The target was a bacterial YcfA-like protein.

Target sequence: MPSVKKILEKIERNPKNVKFHELAKVCEHYFGLPRQRGSHLIYQTPWPGDPRVNIQNKNGMAKPYQVRKALEAIKKKEEMDDDRP

Starting nanobody (VHH), numbered sequentially along the chain: EVQLVESGGGLVKPGGSLRLSCAASGFIFSDADLFWFRQAPGKEREFVSAIYGRRLREYADSVKGRFTISRDNAKNSLYLQMNSLRAEDTAVYYCVTVLLVRGRYQEYWGQGTLVTVSS

Computed backbone of the complex, before any changes:
Amino acid sequence: MPSVKKILEKIERNPKNVKFHELAKVCEHYFGLPRQRGSHLIYQTPWPGDPRVNIQNKNGMAKPYQVRKALEAIKKKEEMDDDRP
Amino acid sequence: EVQLVESGGGLVKPGGSLRLSCAASGFIFSDADLFWFRQAPGKEREFVSAIYGRRLREYADSVKGRFTISRDNAKNSLYLQMNSLRAEDTAVYYCVTVLLVRGRYQEYWGQGTLVTVSS
Repeated sequence: MPSVKKILEKIERNPKNVKFHELAKVCEHYFGLPRQRGSHLIYQTPWPGDPRVNIQNKNGMAKPYQVRKALEAIKKKEEMDDDRP
Repeated sequence: EVQLVESGGGLVKPGGSLRLSCAASGFIFSDADLFWFRQAPGKEREFVSAIYGRRLREYADSVKGRFTISRDNAKNSLYLQMNSLRAEDTAVYYCVTVLLVRGRYQEYWGQGTLVTVSS
């Protein structure tokens, strides 16, 4: 299995062509277990309110705007983690 | 049980200063990220400031340069120093943390402390 970092790099290079399961794997690594609502997975974040991460399975693919939102949240999480002792 | 108890709110004239405190218990305070939010009458809750770990601090644009967030891990306390207060700073101020509980992030909010900025 490719590492989460390699999957993330792949997603960053082509955010319009992302498999749902790849995005879900990355989101779970950064934000923990999701709550499922129908075809949506909803990940809470270590900050209140936005950005939160909501991804939807559309025929095995992630929606591009949700990929972009997830990437924004991941960047914030990495920034927070880099500043910890 | 997680508890967050705010204090230090009150009535203050524009241009004045106020220091809010939040006493925390029921979790490992030194590991936690901590937040101040506020809610003005008839408005949605809005972000004021955050302290992430030891050194990363974030401020809403409307308070930057006037408000300072700090923490004292020995006292399990979070602070907000508010200077140059304006009428638009009038709100209930909330202490907030987000903890990882059984693999999911959970928000915890205090009851709030009222700050009124008026002539």

Nothing was tested at the bench: the structures and all effects on binding are a model's predictions.

## Variant 1: positions 56 and 105

Substituting L56N in CDR2 and Y105L in CDR3 was predicted to weaken binding relative to the starting design. Binder L56 had rested against target D83, and binder Y105 against target F31, Q44, T45 and P46. The variant could not be placed reliably, so its contacts were unknown. Leucine may have covered that patch less well than a broad aromatic ring, although either substitution could have been responsible. The starting design remained the running best.

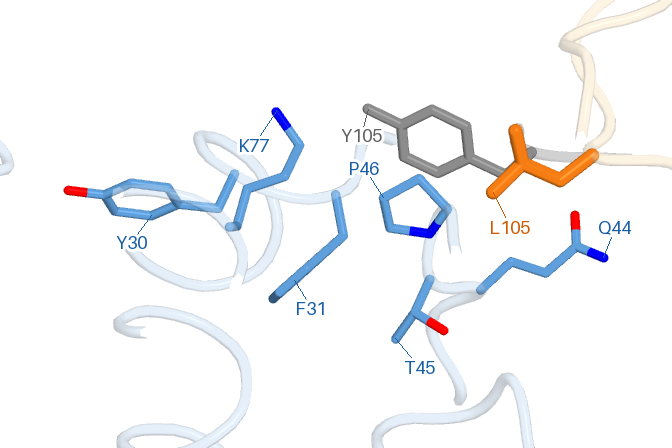
Y105L is shown with the old side chain in gray, the new one in orange and target residues, including F31, Q44, T45 and P46, in blue. Throughout, dashed lines are the polar contacts of just the one model drawn; some don't hold up in repeat predictions, and the text doesn't count them.

## Variant 2: positions 35, 54, 55 and 98

With F35Q, R54V, R55H and V98Y, the nanobody was far less likely to bind, by the model. Binder F35 and V98 had both touched target W47 and P48, with V98 also reaching P46. Binder R54 had met target P85, while binder R55 only grazed target D83. No dependable complex emerged. A polar glutamine and a bulky tyrosine may have spoiled the nonpolar fit around the target's P46–P48 loop. None of the substitutions was kept.

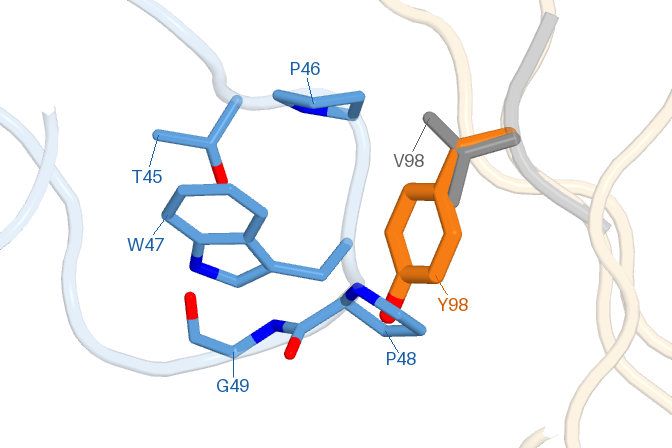
V98Y is shown beside target residues T45 to G49, with the variant superimposed on the earlier design's pose.

## Variant 3: positions 33 and 56

D33N in CDR1 and L56R in CDR2 were together predicted to strengthen binding greatly. Binder D33 had formed a salt bridge with target R84, whereas neutral N33 lay against target M80. Binder R56 touched target D83, as the leucine had. Removing a negative charge and adding a positive one plausibly suited this acidic stretch of the target, which includes E79, D81 and D83, but the two effects were not separated. This variant became the running best.

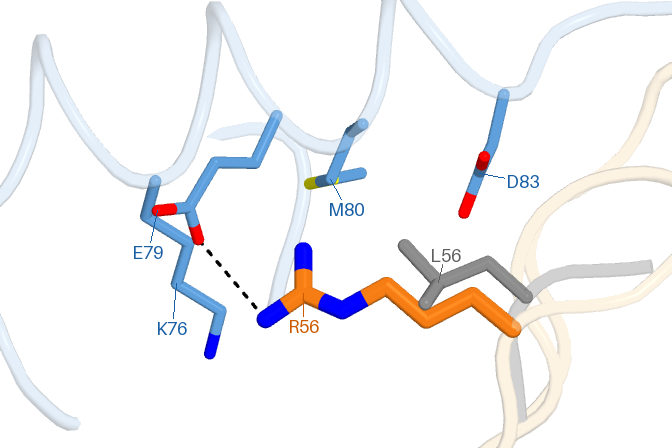
L56R is shown with target K76, E79, M80 and D83.

## Variant 4: positions 56 and 98

The pair R56K and V98T left predicted binding essentially unchanged. Binder K56 stayed against target D83 and added a backbone hydrogen bond with it. Binder T98 preserved valine's contacts with target P46, W47 and P48 and hydrogen-bonded to the P46 backbone. Lysine retains the charge and threonine the branched shape, and the new bonds may only have repaid the cost of taking polar groups out of water. The running best was still variant 3.

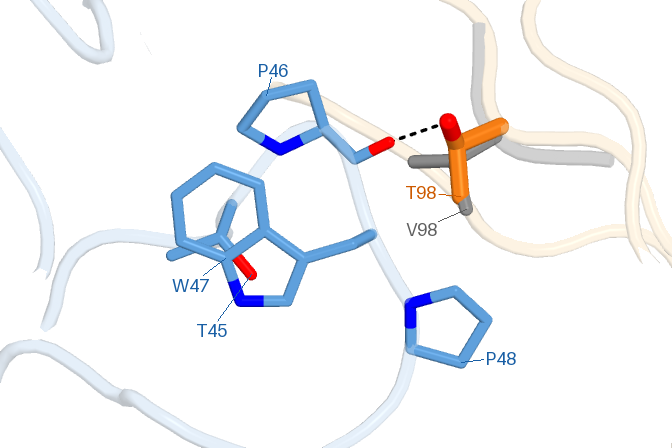
V98T is shown next to target T45, P46, W47 and P48.

## Variant 5: positions 35 and 52

A variant carrying F35I and Y52V was predicted to bind much worse. In the running best, binder F35 lay against target W47 and P48, and binder Y52 against M80 in a target helix. The new pose was too uncertain to interpret. Both substitutions replaced aromatic rings with shorter, branched side chains that may have failed to reach these nonpolar surfaces. Neither was retained.

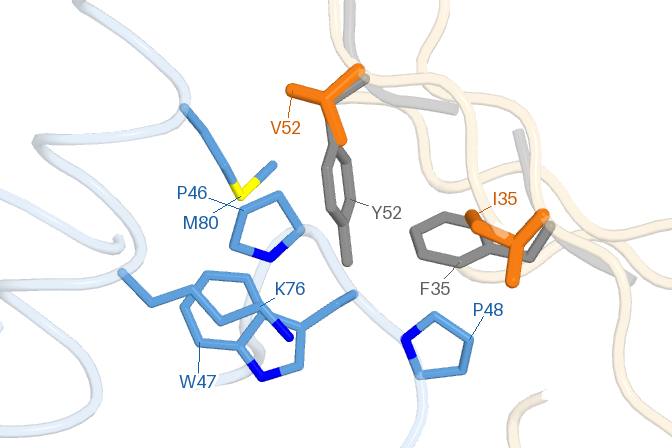
Y52V and F35I are shown with target P46, W47, P48, K76 and M80.

## Variant 6: positions 100 and 102

In CDR3, L100M combined with R102N was predicted to improve binding. Binder L100 had made no persistent contact, and M100 only brushed target F31 and G32. Binder residue 102 made glancing contact with target L33 both before and after. These marginal contacts did not explain the gain. Both substitutions were carried forward in the new running best.

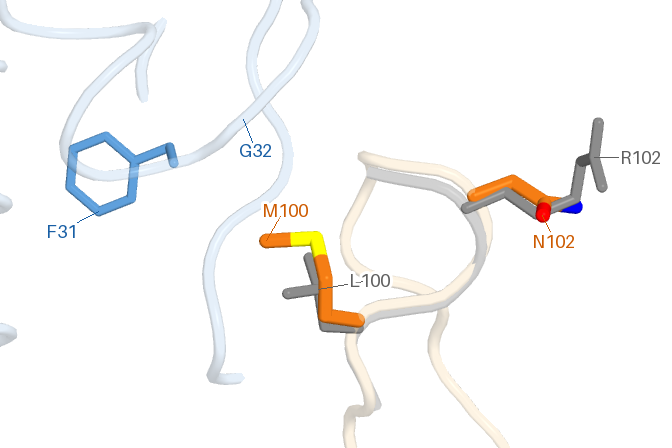
R102N and L100M are shown with target F31 and G32.

## Variant 7: positions 33 and 102

N33D and N102R, which restored two starting residues, were predicted to impair binding. Binder residue 33 left target M80 and regained its salt bridge with target R84, while binder residue 102 still only skimmed target L33. A salt bridge therefore did not guarantee a better design. The result fitted a preference for neutral asparagine at position 33, but the returning arginine could also have caused the loss. Variant 6 stayed the running best.

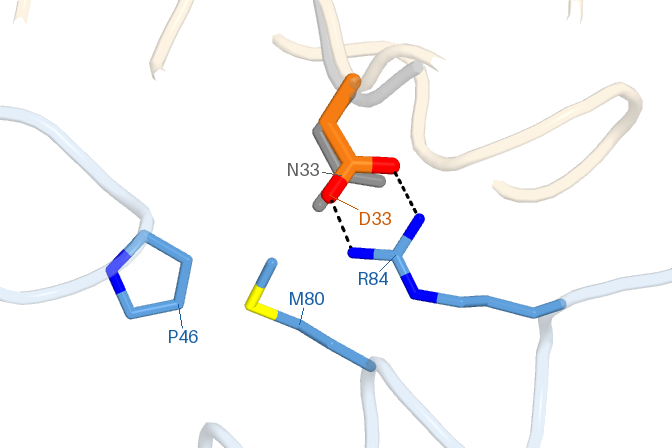
N33D is shown with target P46, M80 and R84.

## Variant 8: positions 103 and 107

Introducing G103K and E107R into CDR3 made binding far less likely, by the model. Binder K103 kept glycine's main-chain hydrogen bond with target L33 and also leaned against that residue. Binder R107 remained on target P48 and added hydrogen bonds to target Q44 and the W47 backbone. Elsewhere, binder Y52 reached target K76, and binder R54 and R55 gained backbone hydrogen bonds with target D83.

The added contacts did not account for the loss. Possible causes were the loss of glycine's backbone freedom and extra positive charge near target R52, which had paired with binder E107 in the starting design. The variant was discarded.

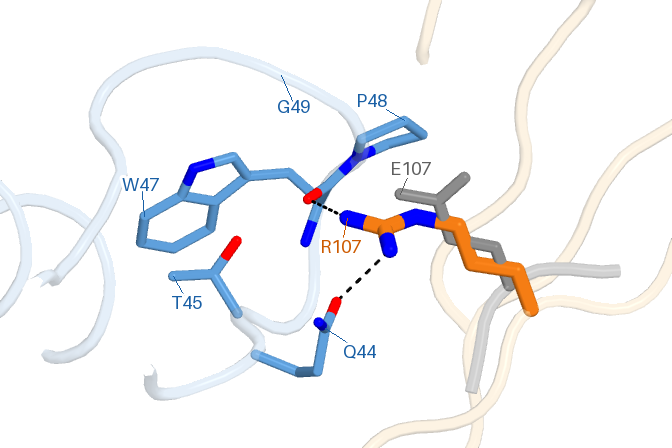
E107R is shown with target Q44, T45, W47, P48 and G49.

## Variant 9: positions 52, 98, 100 and 105

Together, Y52K, V98Y, M100N and Y105A were predicted to weaken binding severely. Binder Y52 had contacted target M80, binder V98 the target's P46–P48 loop, and binder Y105 target F31 and Q44–P46. Binder M100 had been peripheral. The model found no trustworthy arrangement for the variant. Removing the rings at positions 52 and 105 while crowding position 98 probably disrupted packing, although no single cause was isolated. The running best was unchanged.

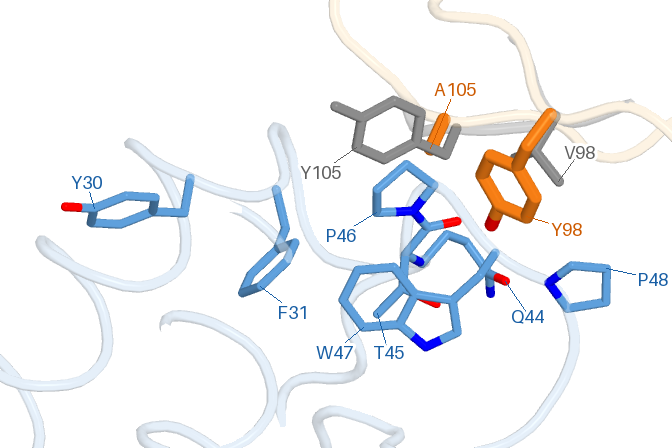
V98Y and Y105A are shown with target Y30, F31 and Q44 to P48, with the variant overlaid on the earlier design's pose.

## Variant 10: positions 56 and 104

After R56K and R104F, the nanobody was predicted to bind worse. In this running best, binder R56 formed a salt bridge with target E79 and touched target D83; K56 kept both interactions and added a backbone hydrogen bond with D83. Binder F104 still lay against target L33 and R35 but lacked arginine's hydrogen bonds to the backbone of target L33 and P34.

Because R56K had been part of the neutral variant 4, position 104 was the likelier cause. Its hydrogen bonds seemed to outweigh any repulsion from nearby target R35. Neither substitution was adopted.

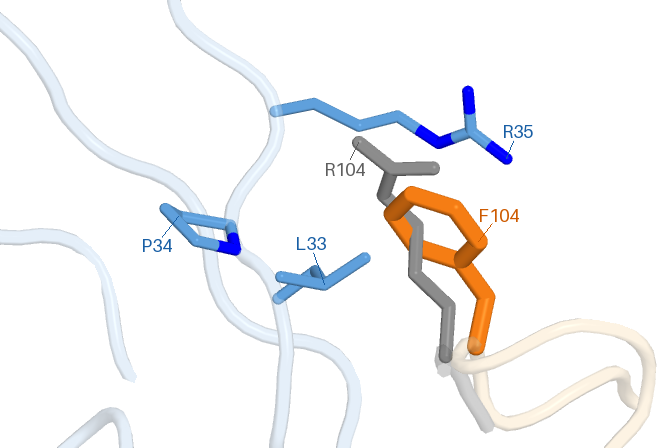
R104F is shown beside target L33, P34 and R35.

## Variant 11: positions 35, 56, 103 and 105

The combination of F35I, R56N, G103E and Y105S was predicted to impair binding greatly. The replaced binder residues had engaged, respectively, target W47 and P48, E79 and D83, the L33 backbone, and the patch formed by F31 and Q44–P46. Their replacements could not be positioned with confidence. Losing two aromatic rings, a positive charge and a flexible glycine presumably undermined several parts of the interface at once. Variant 6 was retained.

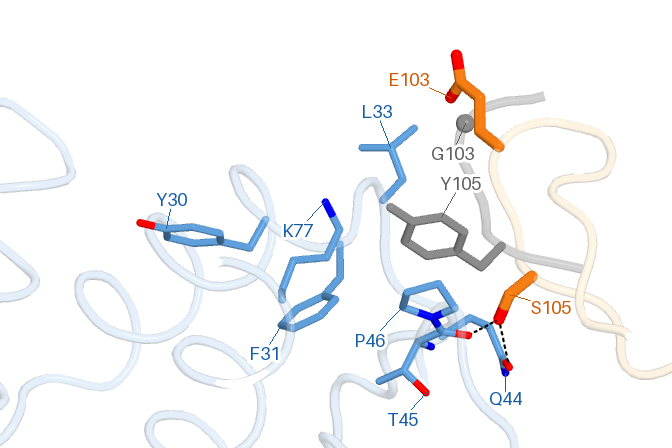
Y105S and G103E are shown with target residues including F31, L33, Q44, T45 and P46.

## Variant 12: positions 33 and 105

N33K with Y105D gave a design that was much less likely to bind, by the model. Binder K33 maintained contact with target M80 and extended to target P46, and binder Y52 gained a hydrogen bond to target K76. Binder D105, however, touched only target T45 and P46, losing tyrosine's contacts with F31 and Q44. A short, charged side chain probably suited this partly nonpolar patch poorly, though the lysine may also have contributed. The pair was dropped.

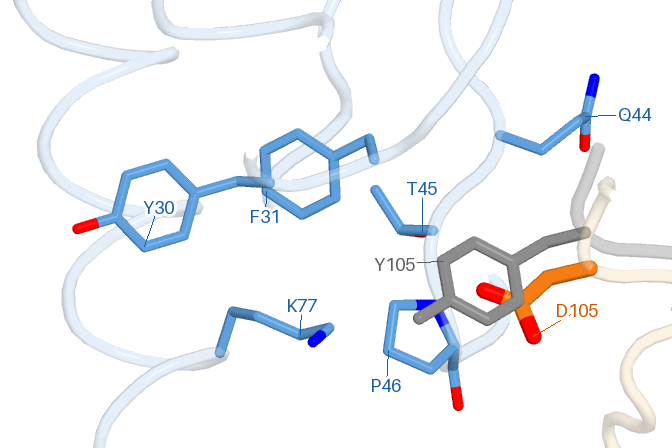
Y105D is shown with target Y30, F31, Q44, T45, P46 and K77.

## Variant 13: positions 28 and 105

For I28T and Y105W, the prediction was weaker binding. Binder residue 28, in CDR1, made no lasting contact in either form, and binder W105 touched the same target residues as tyrosine. Binder E107 gained a hydrogen bond to the target G49 backbone, while binder R54 lost contact with target P85. The contacts offered no clear explanation, although the larger ring may have fitted less comfortably. Variant 6 remained the running best.

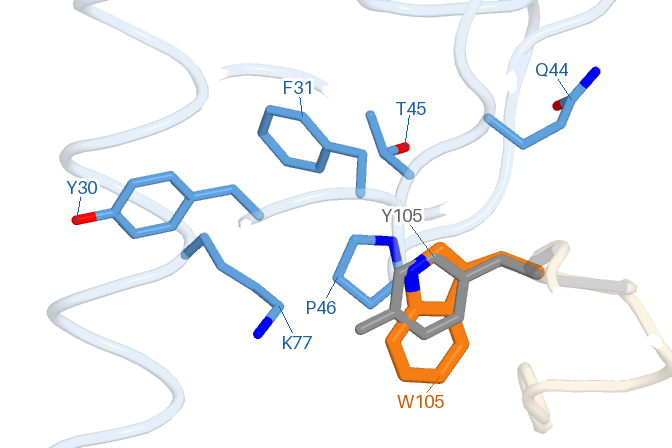
Y105W is shown among target residues including F31, Q44, T45 and P46.

## Variant 14: positions 28, 31, 55 and 100

The substitutions I28T, D31S, R55G and M100F produced a nanobody predicted to bind better. Binder F100 settled against target G32, where methionine had only brushed F31 and G32. Binder T28, S31 and G55 made no stable contacts, so binder D31's backbone hydrogen bond with target R84 and binder R55's faint contact with target D83 disappeared. Binder R54 also left target P85, and binder R56 lost its salt bridge with target E79.

A flat ring lying on the exposed backbone of a glycine could explain the gain, but M100F was not tested alone. The lost contacts near the target's C-terminus appeared dispensable here. All four substitutions entered the running best.

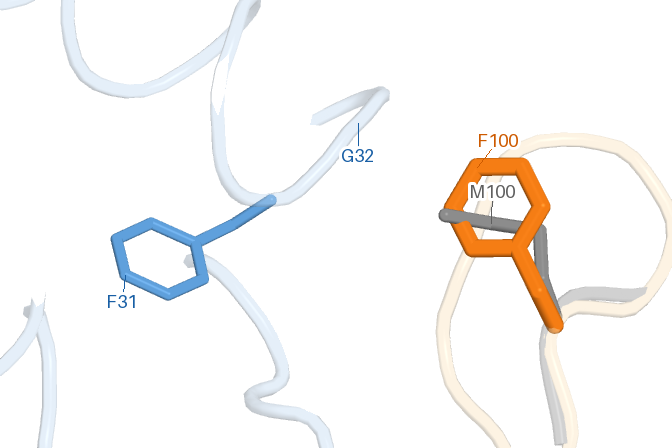
M100F is shown next to target F31 and G32.

## Variant 15: positions 98 and 103

V98M and G103H lowered the likelihood of binding, by the model. Binder M98 contacted target P46, W47 and P48, as valine had, and binder V96 gained contact with P48. Binder H103 preserved the main-chain hydrogen bond with target L33 and added packing against it. No lost contact explained the result. Methionine may have been too long or mobile for the site, or the binder loop may have needed glycine, as variant 8 also suggested. Variant 14 stayed the running best.

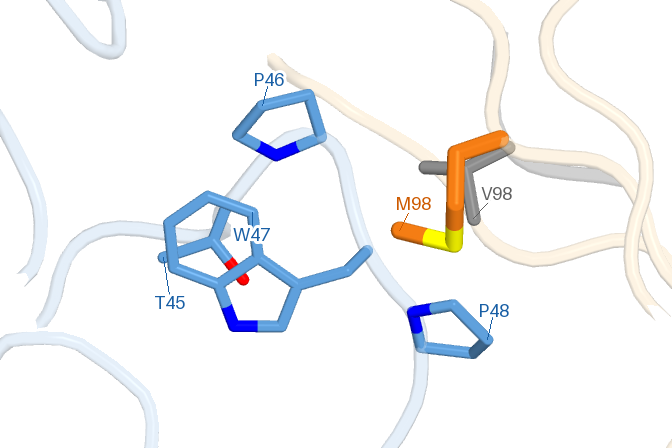
V98M is shown with target T45, P46, W47 and P48.

## Variant 16: positions 104 and 106

Pairing R104L with Q106K was predicted to weaken binding sharply. Binder L104 still touched target L33 but lost the contact with target R35 and the hydrogen bonds to the L33 and P34 backbone. Binder K106 grazed target Q44, where glutamine had made no consistent contact. Binder V96 gained contact with target P48, and binder E107 a hydrogen bond to the target G49 backbone. As in variant 10, the loss of arginine's hydrogen bonds was a plausible cause, though not an isolated one. Neither substitution was kept.

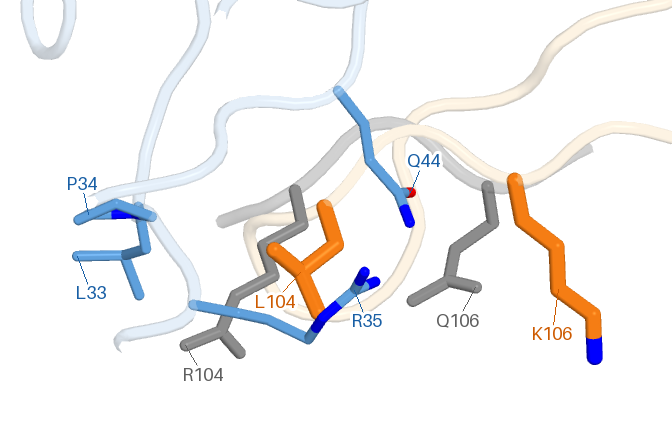
R104L and Q106K are shown with target L33, P34, R35 and Q44.

## Final design and target preferences

Variant 14 was the best design overall and was predicted to bind far better than the starting nanobody, with a confidently modelled interface. It differed from the start by I28T, D31S, D33N, R55G, L56R, L100F and R102N.

Final sequence: EVQLVESGGGLVKPGGSLRLSCAASGFTFSSANLFWFRQAPGKEREFVSAIYGRGRREYADSVKGRFTISRDNAKNSLYLQMNSLRAEDTAVYYCVTVLFVNGRYQEYWGQGTLVTVSS

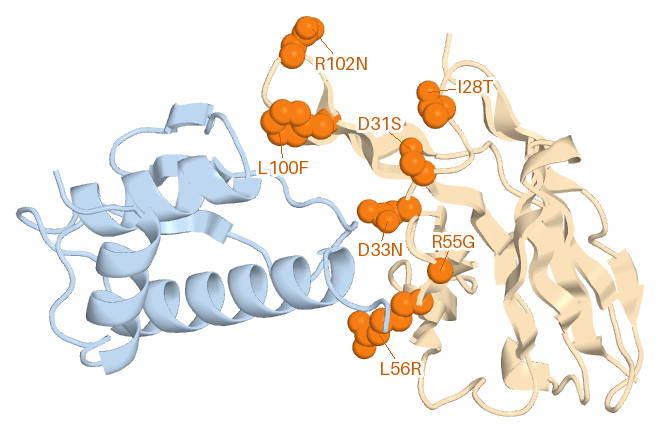
The final complex is shown with the target in pale blue, the binder in pale orange and the side chains that differ from the start as orange spheres.

Because every variant combined substitutions, preferences at single positions remained inferences. The predictions favored a largely nonpolar cradle for the target's P46–P48 loop, built from aromatic binder F35 and F37 and a small, branched residue at position 98 (valine or threonine), with E107 alongside. They also favored binder Y105 across target F31 and Q44–P46, and binder Y52 on target M80. Along the target's G32–R35 loop, the preferred binder residues were F100 for packing, G103 for main-chain pairing and R104 for hydrogen bonds to the backbone. Neutral asparagine at binder position 33 and a positive residue at 56 were favored together, although neither was among the final design's steady contacts.

The predictions argued against removing the rings at binder positions 35, 52 and 105, using tryptophan at 105, enlarging 98 or 103, making 104 hydrophobic, or reversing the charge at 107. Overall, they favored preserving this core and varying its edges over simply adding contacts.